The surface this nanobody covers is the edge of a small α/β domain: two neighbouring strands, the loop that joins them, and the start of a helix close by. The target is a bacterial heavy metal transporter, and the sequence below may be only one domain of it. Everything said here about structure or binding was computed; no experiment stands behind any of it, and whether any of these designs really binds is unknown.

The target chain: MKKTYKLENLGCANCANLMGEHISKLDGVSNAKVNFMLSKLTVEVEEGKEVPSKEELQNVIKKIENQCVIL

The starting nanobody: QVQLVESGGGSVQAGGSLRLSCAASGKTDSIQEMGWFRQAPGKEREGVAALDYFDGYTYYADSVKGRFTVSLDNAKNTVYLQMNSLKPEDTALYYCAAFVKTSTLNHRSVFDFYWGQGTQVTVSA

In silico complex, binder last:
Amino acid sequence: MKKTYKLENLGCANCANLMGEHISKLDGVSNAKVNFMLSKLTVEVEEGKEVPSKEELQNVIKKIENQCVIL
Amino acid sequence: QVQLVESGGGSVQAGGSLRLSCAASGKTDSIQEMGWFRQAPGKEREGVAALDYFDGYTYYADSVKGRFTVSLDNAKNTVYLQMNSLKPEDTALYYCAAFVKTSTLNHRSVFDFYWGQGTQVTVSA
């Protein structure tokens, strides 16, 4: 299962890569990627697993780039 | 160090289709993302569609989702934008863009955007 979110205030390309890396380590997540061009986060989860909540994703993101908001 | 050449623009009636091409040359092995932006007269440049070179994920602006498809021919370093069900509001100058890792300095990646010159898409009612 794959879900894509828009990010607001994504300004740092290295931060975008770290966001994907850290979200990929969350339980049930098989891959996560932030596309810098369109400021979008994609989260893919293992079969039978739920996508982490938006709140959970936001908590990871704000620790890397404080002003970046998942919409 | 990356050159982008767009092609495929033109004029069509609403409901029609066009396919844009963007061939990348130069130091293409460091490309991270490729995509398409557009700028209509009097408006700011906006992202339309993009893809990640490594993971193969694709991304779309809400206004084009379901109508446009971005794809990559990796062997030719060419990204395509298939535009279906075109509307007059899709009229714009379309730019190919590449997001490229150009170096590592002090253990930090350095990135640059490269832009094509643009190809005009005009959709008449």
């Amino acid at each position: 299962m794959k879900k894509t979110y828009k990010l607001e205030n994504l300004g740092c390309a290295n931060c975008a890569n770290l966001m994907g890396e850290h979200i990929s380590k969350l339980d049930g997540v098989s891959n996560a990627k932030v596309n810098f061009m369109l400021s979008k986060l994609t989260v893919e989860v293992e079969e039978g697993k739920e996508v982490p909540s938006k709140e959970e994703l936001q908590n990871v993101i704000k620790k890397i780039e404080n002003q970046c908001v998942i919409l | 160090q990356v050159q982008l050449v767009e092609s495929g623009g033109g004029s069509v009636q609403a409901g029609g289709s066009l396919r844009l091409s963007c061939a990348a040359s130069g130091k293409t092995d460091s490309i991270q993302e490729m995509g398409w932006f557009r700028q209509a007269p009097g408006k700011e440049r906006e992202g339309v569609a993009a893809l990640d070179y490594f993971d193969g994920y694709t991304y779309y602006a809400d206004s084009v989702k379901g109508r446009f498809t971005v794809s990559l021919d990796n062997a030719k370093n060419t990204v395509y934008l298939q535009m279906n069900s075109l509307k007059p509001e899709d009229t714009a100058l379309y730019y190919c863009a590449a997001f490229v890792k150009t170096s590592t300095l002090n253990h930090r990646s350095v990135f640059d955007f490269y832009w094509g010159q643009g190809t005009q898409v005009t959709v008449s009612a």

On the target, K2, T4, K33, V34, N35, K40 and T42 lie in strands, F36, M37 and L38 form the loop, and A13, N14, N17 and L18 sit in the helix. A13 and N14 fall between C12 and C15, the pair of cysteines that typically holds the metal in this family.

In the starting model, the binder's CDR1 residue E33 was the busiest contact. Its side chain hydrogen-bonded to N35 and to the backbone of F36 and M37, and it also lay against all three residues. CDR2 covered the strands: D52 reached K33 and N35, Y57 touched K2, K33 and T42 and hydrogen-bonded to N31 and E44, and Y59 rested on N35, L38 and K40. From CDR3, F99 and F113 covered F36 and M37, with F99 also reaching A13, where F111 sat too. This was the first working design.

The first candidate carried G35E + Y57F. If these changes were made, binding of this binder to the target would probably be badly compromised. G35, in CDR1, had only grazed the target's M37, while Y57 in CDR2 held its strand contacts and the two hydrogen bonds to N31 and E44. The modelling found no dependable placement for the new side chains. Phenylalanine lacks tyrosine's hydroxyl and so cannot keep those hydrogen bonds, which may have contributed, but the two changes were not separated. The working design stayed as it was.

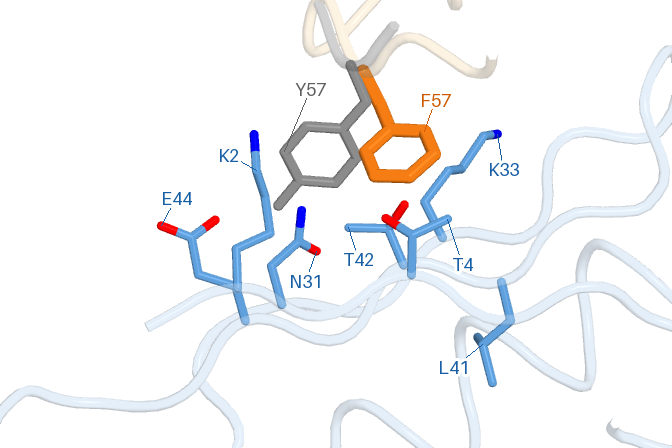
Y57F on the binder, laid onto the earlier design's pose, with the old side chain gray, the new one orange, and target residues including K2, N31, K33, T42 and E44 blue. Here and below, any dashes link polar atoms that lie close in one sampled model; only those that persist from model to model count as bonds in the text.

Next came L51F + Y57F. If the binder took on this pair, its engagement with the target would likely be severely impaired. L51, in CDR2, had made only slight contact with the target's N35, and phenylalanine is bulkier. Y57 again gave up its hydroxyl. Once more the interface could not be modelled with confidence, so there are no new contacts to compare, and the blame cannot be divided between the two. The working design was kept.

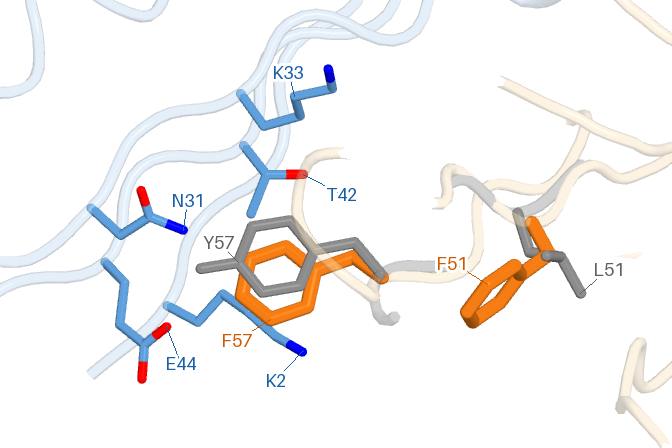
L51F + Y57F, laid onto the earlier design's pose, near target residues K2, N31, K33, T42 and E44.

The third candidate, M34F + G35I, changed two neighbours in CDR1. As a result, predicted affinity toward the target was largely lost. Both original residues had only brushed M37 on the target, so little direct contact was at stake. The likelier trouble is bulk, since both replacements are larger than what they replaced and glycine has no side chain at all. No reliable pose emerged to test that idea, and the working design did not change.

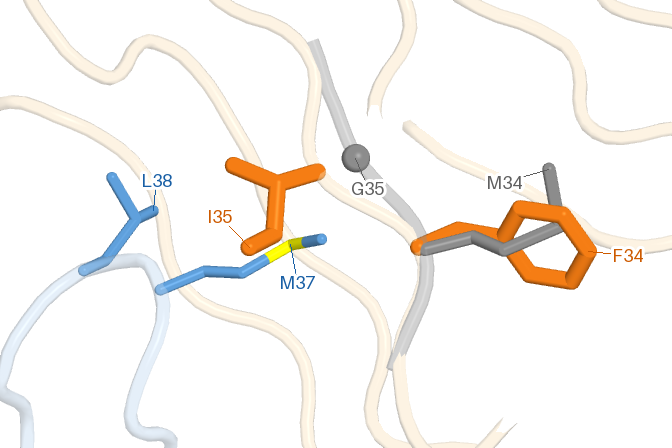
M34F + G35I, laid onto the earlier design's pose, beside target residues M37 and L38.

F99L + F111L then altered two CDR3 residues together. The pair was expected to strengthen the complex with the target, by a plain margin. L99 kept its contact with A13 and F36 but let go of M37, which F99 had touched. L111 still covered A13 and added N14. Elsewhere, the binder's Q32 gained a hydrogen bond to N17. The smaller leucines may simply have fitted this helix-and-loop corner more easily, though the pair does not show which one helped. Both changes were carried forward.

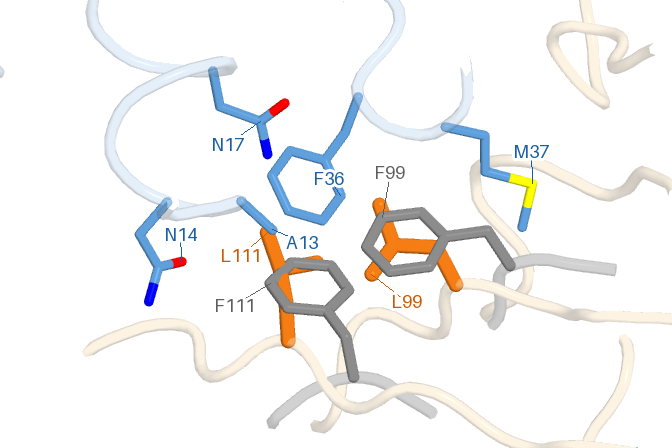
F99L + F111L beside target residues A13, N14, N17, F36 and M37.

E33Q + D52F was tried on this new working design. If these changes were made, binding to the target would probably be badly compromised. E33 had been hydrogen-bonded to N35 and to the loop backbone, and D52 had a hydrogen bond to N35. Glutamine is close to glutamate in size but carries no charge, and phenylalanine cannot replace aspartate's hydrogen bond. The new arrangement was not modelled with confidence, so how each change contributed stays open. Neither was kept.

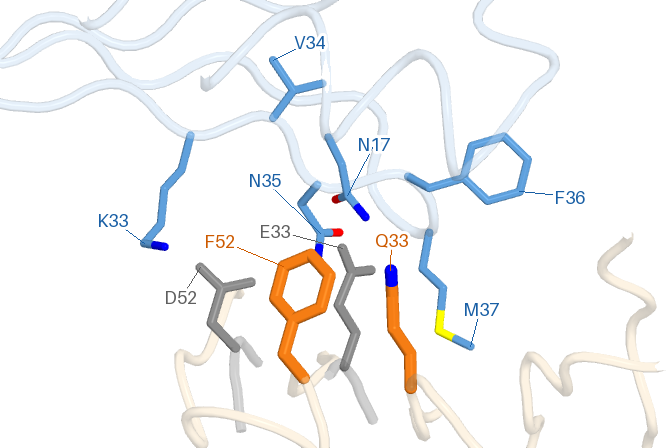
E33Q + D52F near target residues N17, K33, V34, N35, F36 and M37.

The next candidate, E33R + D52W, touched the same two positions. If the binder took on both, its engagement with the target would likely be severely impaired. Arginine reverses the charge at 33, and tryptophan puts a large aromatic ring where D52 had bonded to N35. Losing two negative charges beside a surface that includes K33 is a plausible cost. Again no trustworthy pose came out, and the working design, with E33 and D52, stood.

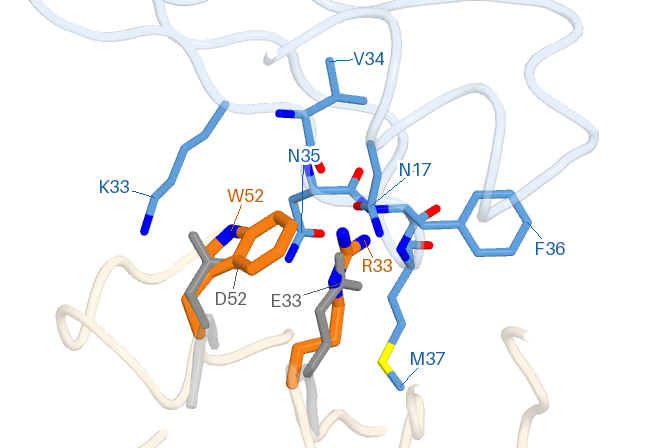
E33R + D52W, laid onto the earlier design's pose, near target residues N17, K33, V34, N35, F36 and M37.

F113R was a single change in CDR3. As a result of it, predicted affinity toward the target was lost, plainly though not drastically. F113 had covered both F36 and M37; R113 touched only F36. The model did show compensations, with Y57 hydrogen-bonding to K2 and A97 meeting M37, but it also brought the binder's K65 close to the target's K40, like charge near like. A charged side chain is probably a poor substitute for a greasy one against M37. F113 stayed.

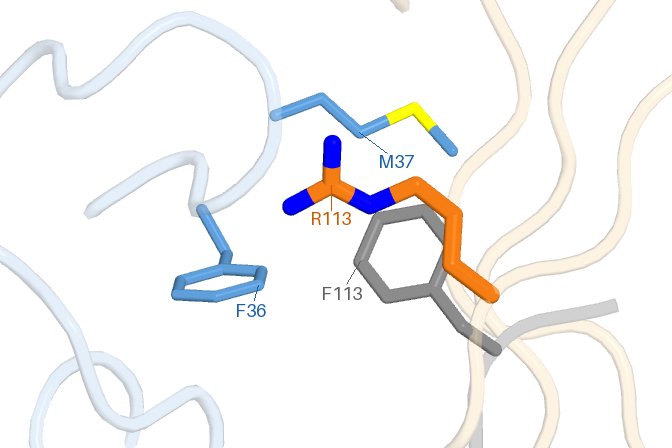
F113R on the binder, with target residues F36 and M37.

E33Q was then tested alone. It was expected to weaken the complex with the target severely. This time the contacts could be read: Q33 kept the hydrogen bond to N35 and still touched M37, but lost its contact with F36 and its hydrogen bonds to the backbone of F36 and M37. Q32 also lost N17, D52 lost N35, and Y59 left K40, while D62 gained a salt bridge with K40. The missing negative charge probably loosened the grip on the loop. The working design kept E33.

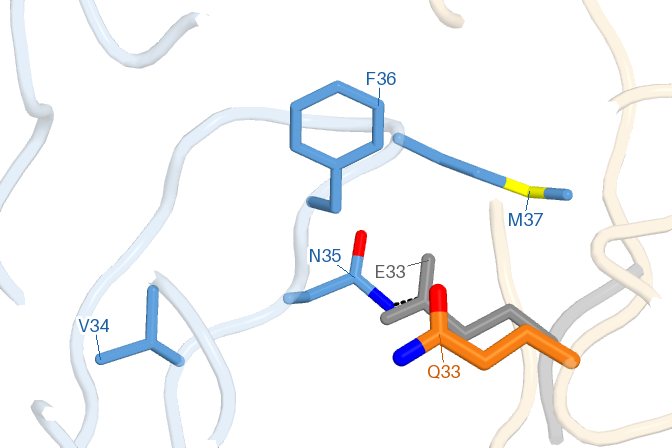
E33Q beside target residues V34, N35, F36 and M37.

M34I came next, on its own. If this change were made, binding to the target would probably be untouched. I34, like M34, only grazed M37. New salt bridges appeared from D52 to K33 and from D62 to K40, yet they brought no predicted gain, and the contacts do not explain why. Exchanging one hydrophobic side chain for another at this margin seems to matter little. M34 was retained.

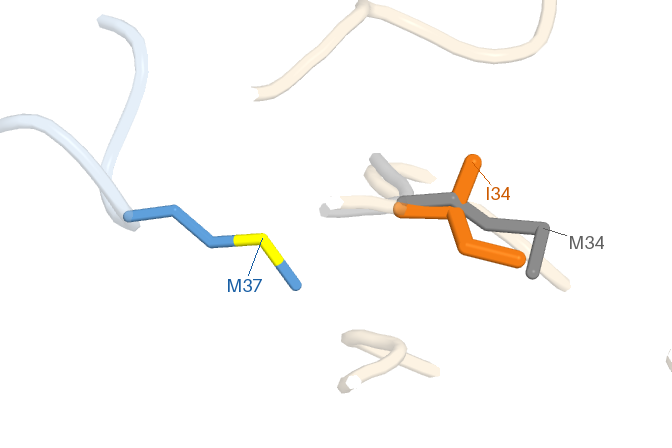
M34I beside the target's M37.

L99Y replaced the leucine that had come in at position 99. If the binder took it on, its engagement with the target would likely be severely impaired. L99 had been resting on A13 and F36. Tyrosine is larger and brings a polar hydroxyl to that greasy contact, which is a reasonable explanation, although the new side chain had no dependable pose to confirm it. L99 stayed in the working design.

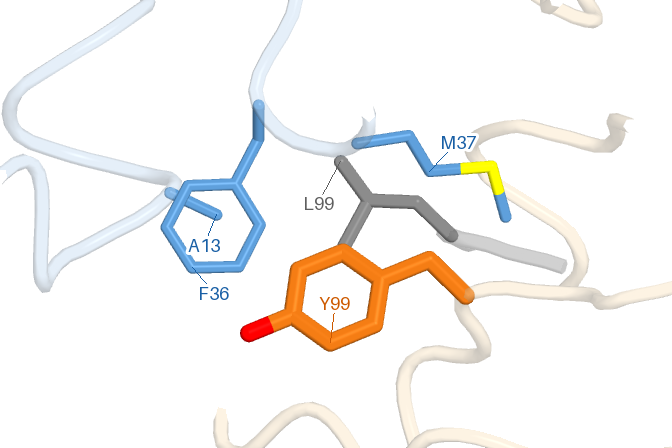
L99Y near target residues A13, F36 and M37.

E33N + A97V paired CDR1 with CDR3. As a result, predicted affinity toward the target was lost, by a plain margin. V97 made fuller contact with M37 than A97 had. N33, however, kept only M37, giving up its hydrogen bonds to N35 and to the loop backbone. D52 exchanged its hydrogen bond to N35 for a salt bridge with K33, Y59 moved from K40 to K33, D62 bridged to K40, and Q32 lost N17. Asparagine is shorter than glutamate and uncharged, which may explain the lost hold, but A97V was not judged separately. Neither change was carried forward.

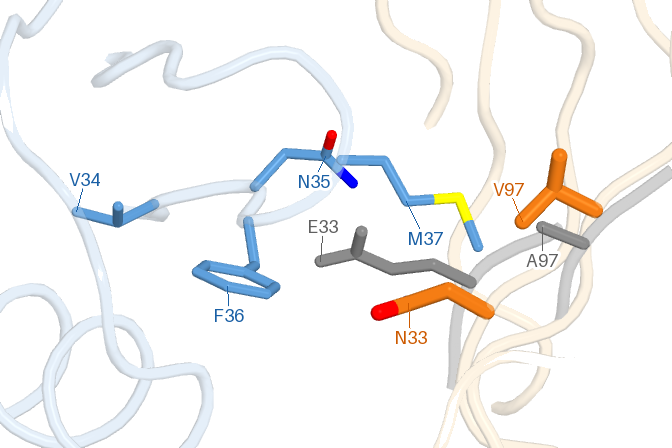
E33N + A97V beside target residues V34, N35, F36 and M37.

The candidate D52N + L99F restored the original phenylalanine at 99 while altering CDR2. The pair was expected to weaken the complex with the target severely. D52 had been hydrogen-bonded to N35, and L99 had covered A13 and F36. Asparagine removes the negative charge near K33, but with no confident placement for either residue, the cause cannot be assigned. The working design kept D52 and L99.

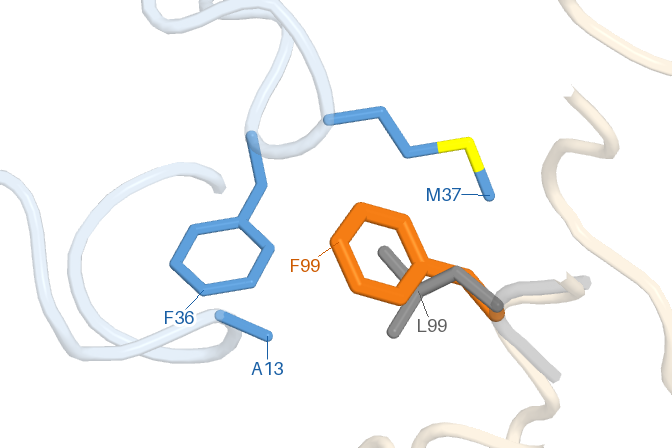
L99F near target residues A13, F36 and M37.

F113M returned to the CDR3 position where arginine had been tried. If this change were made, binding to the target would probably be improved, by a plain margin. M113 rested on M37 alone, where F113 had also touched F36. In exchange, A97 came into contact with M37, and D52 formed a salt bridge with K33. Methionine is hydrophobic and more flexible than phenylalanine, so it may have let the neighbouring contacts settle. M113 joined the working design.

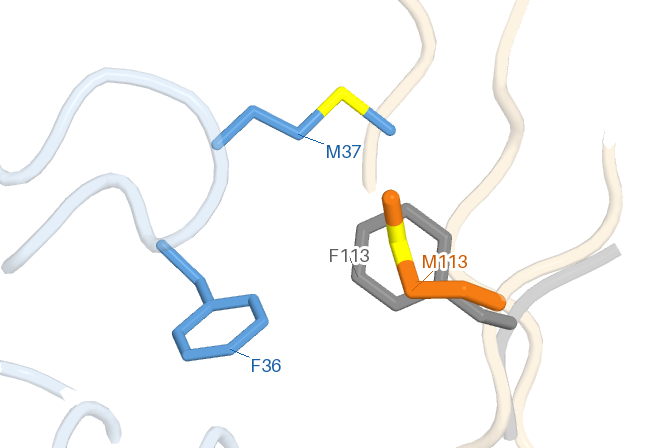
F113M beside target residues F36 and M37.

E33Q was now repeated in this new setting. If the binder took it on, its engagement with the target would likely be impaired, plainly. Q33 again held N35 and M37 but not F36 or the loop backbone. Q32 lost N17, D52 lost N35, and A50 lost L38; the backbone of L111 gained a hydrogen bond to N14, which evidently did not make up for this. The loss of charge remains the simplest explanation. E33 stayed.

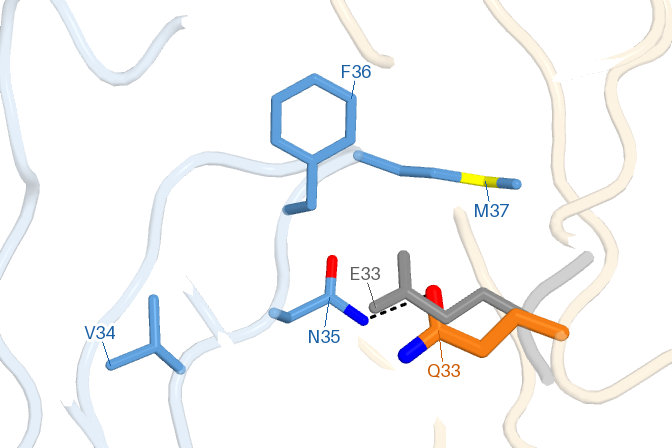
E33Q, on the design carrying M113, beside target residues V34, N35, F36 and M37.

D52F + L111F changed CDR2 and CDR3 together. As a result, predicted affinity toward the target was gained, by a plain margin. D52 had bridged to K33 and hydrogen-bonded to N35; F52 gave up both and instead lay across K33, V34 and N35. F111, the original residue restored, covered A13, N14 and N17, one residue more than L111. Y59 also gained a hydrogen bond to T42. Broader aromatic contact may have outweighed the lost polar bonds, but the two changes share the credit. Both were carried forward.

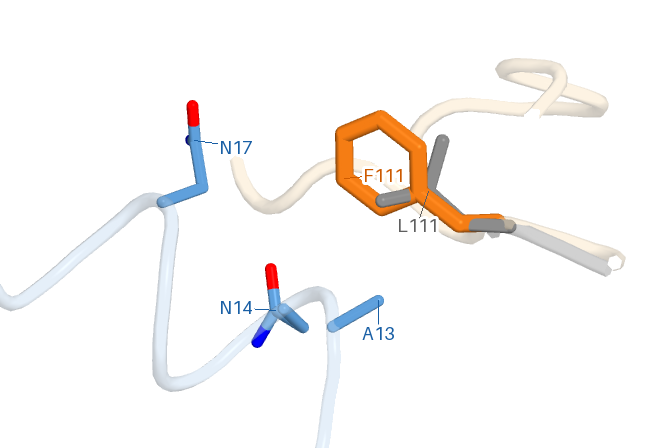
L111F beside target residues A13, N14 and N17.

E33Q + F52D then altered CDR1 and took position 52 back to aspartate. The pair was expected to weaken the complex with the target severely. Q33 kept only its hydrogen bond to N35. D52 regained the salt bridge with K33 but lost the broad contact F52 had made with K33, V34 and N35. A50 lost L38, Y57 lost K2 and Y59 lost K40, while D62 bridged to K40. One salt bridge probably could not repay so much lost contact. E33 and F52 stayed.

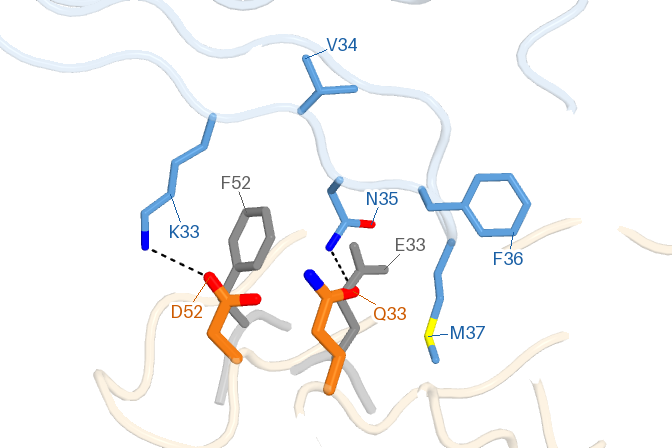
E33Q + F52D near target residues K33, V34, N35, F36 and M37.

E33V + L99Y combined a new residue at 33 with a tyrosine already seen at 99. If these changes were made, binding to the target would probably be badly compromised. Valine can neither carry E33's charge nor form its side-chain hydrogen bonds to N35 and the loop, and tyrosine again replaced the leucine against A13 and F36. No reliable pose was obtained, so their shares cannot be told apart. The working design was unchanged.

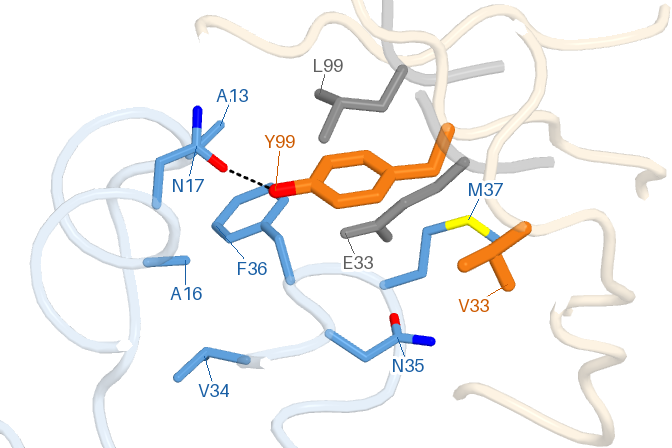
E33V + L99Y near target residues A13, A16, N17, V34, N35, F36 and M37.

The best design overall was therefore the one carrying F52, L99 and M113, with F111 back to its original identity. It was predicted to bind far better than the starting nanobody.

The final nanobody: QVQLVESGGGSVQAGGSLRLSCAASGKTDSIQEMGWFRQAPGKEREGVAALFYFDGYTYYADSVKGRFTVSLDNAKNTVYLQMNSLKPEDTALYYCAALVKTSTLNHRSVFDMYWGQGTQVTVSA

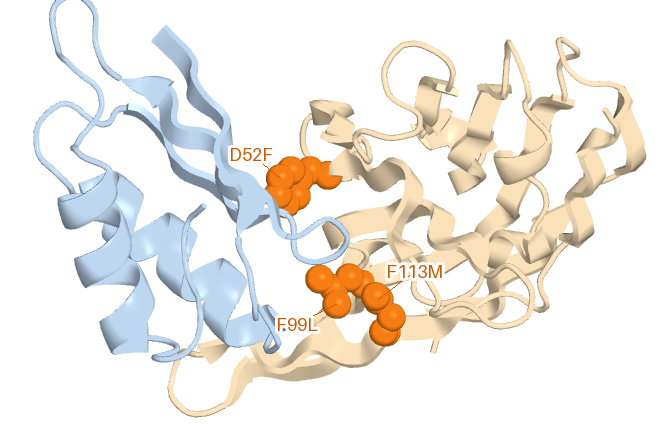
The whole final complex, with the target pale blue, the binder pale orange, and the side chains that differ from the start shown as orange spheres.

What this target wants, as far as the predictions go, is one well-placed negative charge surrounded by hydrophobic contact. The charge belongs at 33. Glutamate there held N35 and the backbone of F36 and M37, and every candidate that replaced it fared worse, including glutamine on its own in two different settings. Asparagine, arginine and valine failed too, though always alongside another change.

Around M37, the predictions favor hydrophobic side chains. At 113, methionine did better than phenylalanine and arginine did worse, each as a single change. In the final model F37, A50 and A97 also touch M37, but F37 and A50 were never varied, and A97V was tried only with E33N. At 99, against A13 and F36, leucine is the safest choice: tyrosine alone was strongly disfavored, while the case against phenylalanine rests on paired changes.

Over the strands, position 52 can be phenylalanine, lying across K33, V34 and N35, provided E33 is kept. That gain came together with L111F, so it remains provisional, as does the preference for phenylalanine at 111 near A13, N14 and N17. Tyrosine at 57 and 59 is worth keeping for its strand contacts; Y57F appeared only in failed pairs, and Y59 was never tested. The backbone hydrogen bonds from Y60 to K40 and from S109 to N14 are also worth preserving, on the evidence of the contacts alone.

The predictions advise against removing the charge at 33, placing a positive charge at 113, or putting tyrosine at 99. They also counsel caution about adding bulk at 35, where both larger residues failed in company, whereas M34I made no difference. Finally, a new salt bridge to K33 or K40 is no guarantee of a better design: several candidates gained one and were still predicted to bind no better, or worse.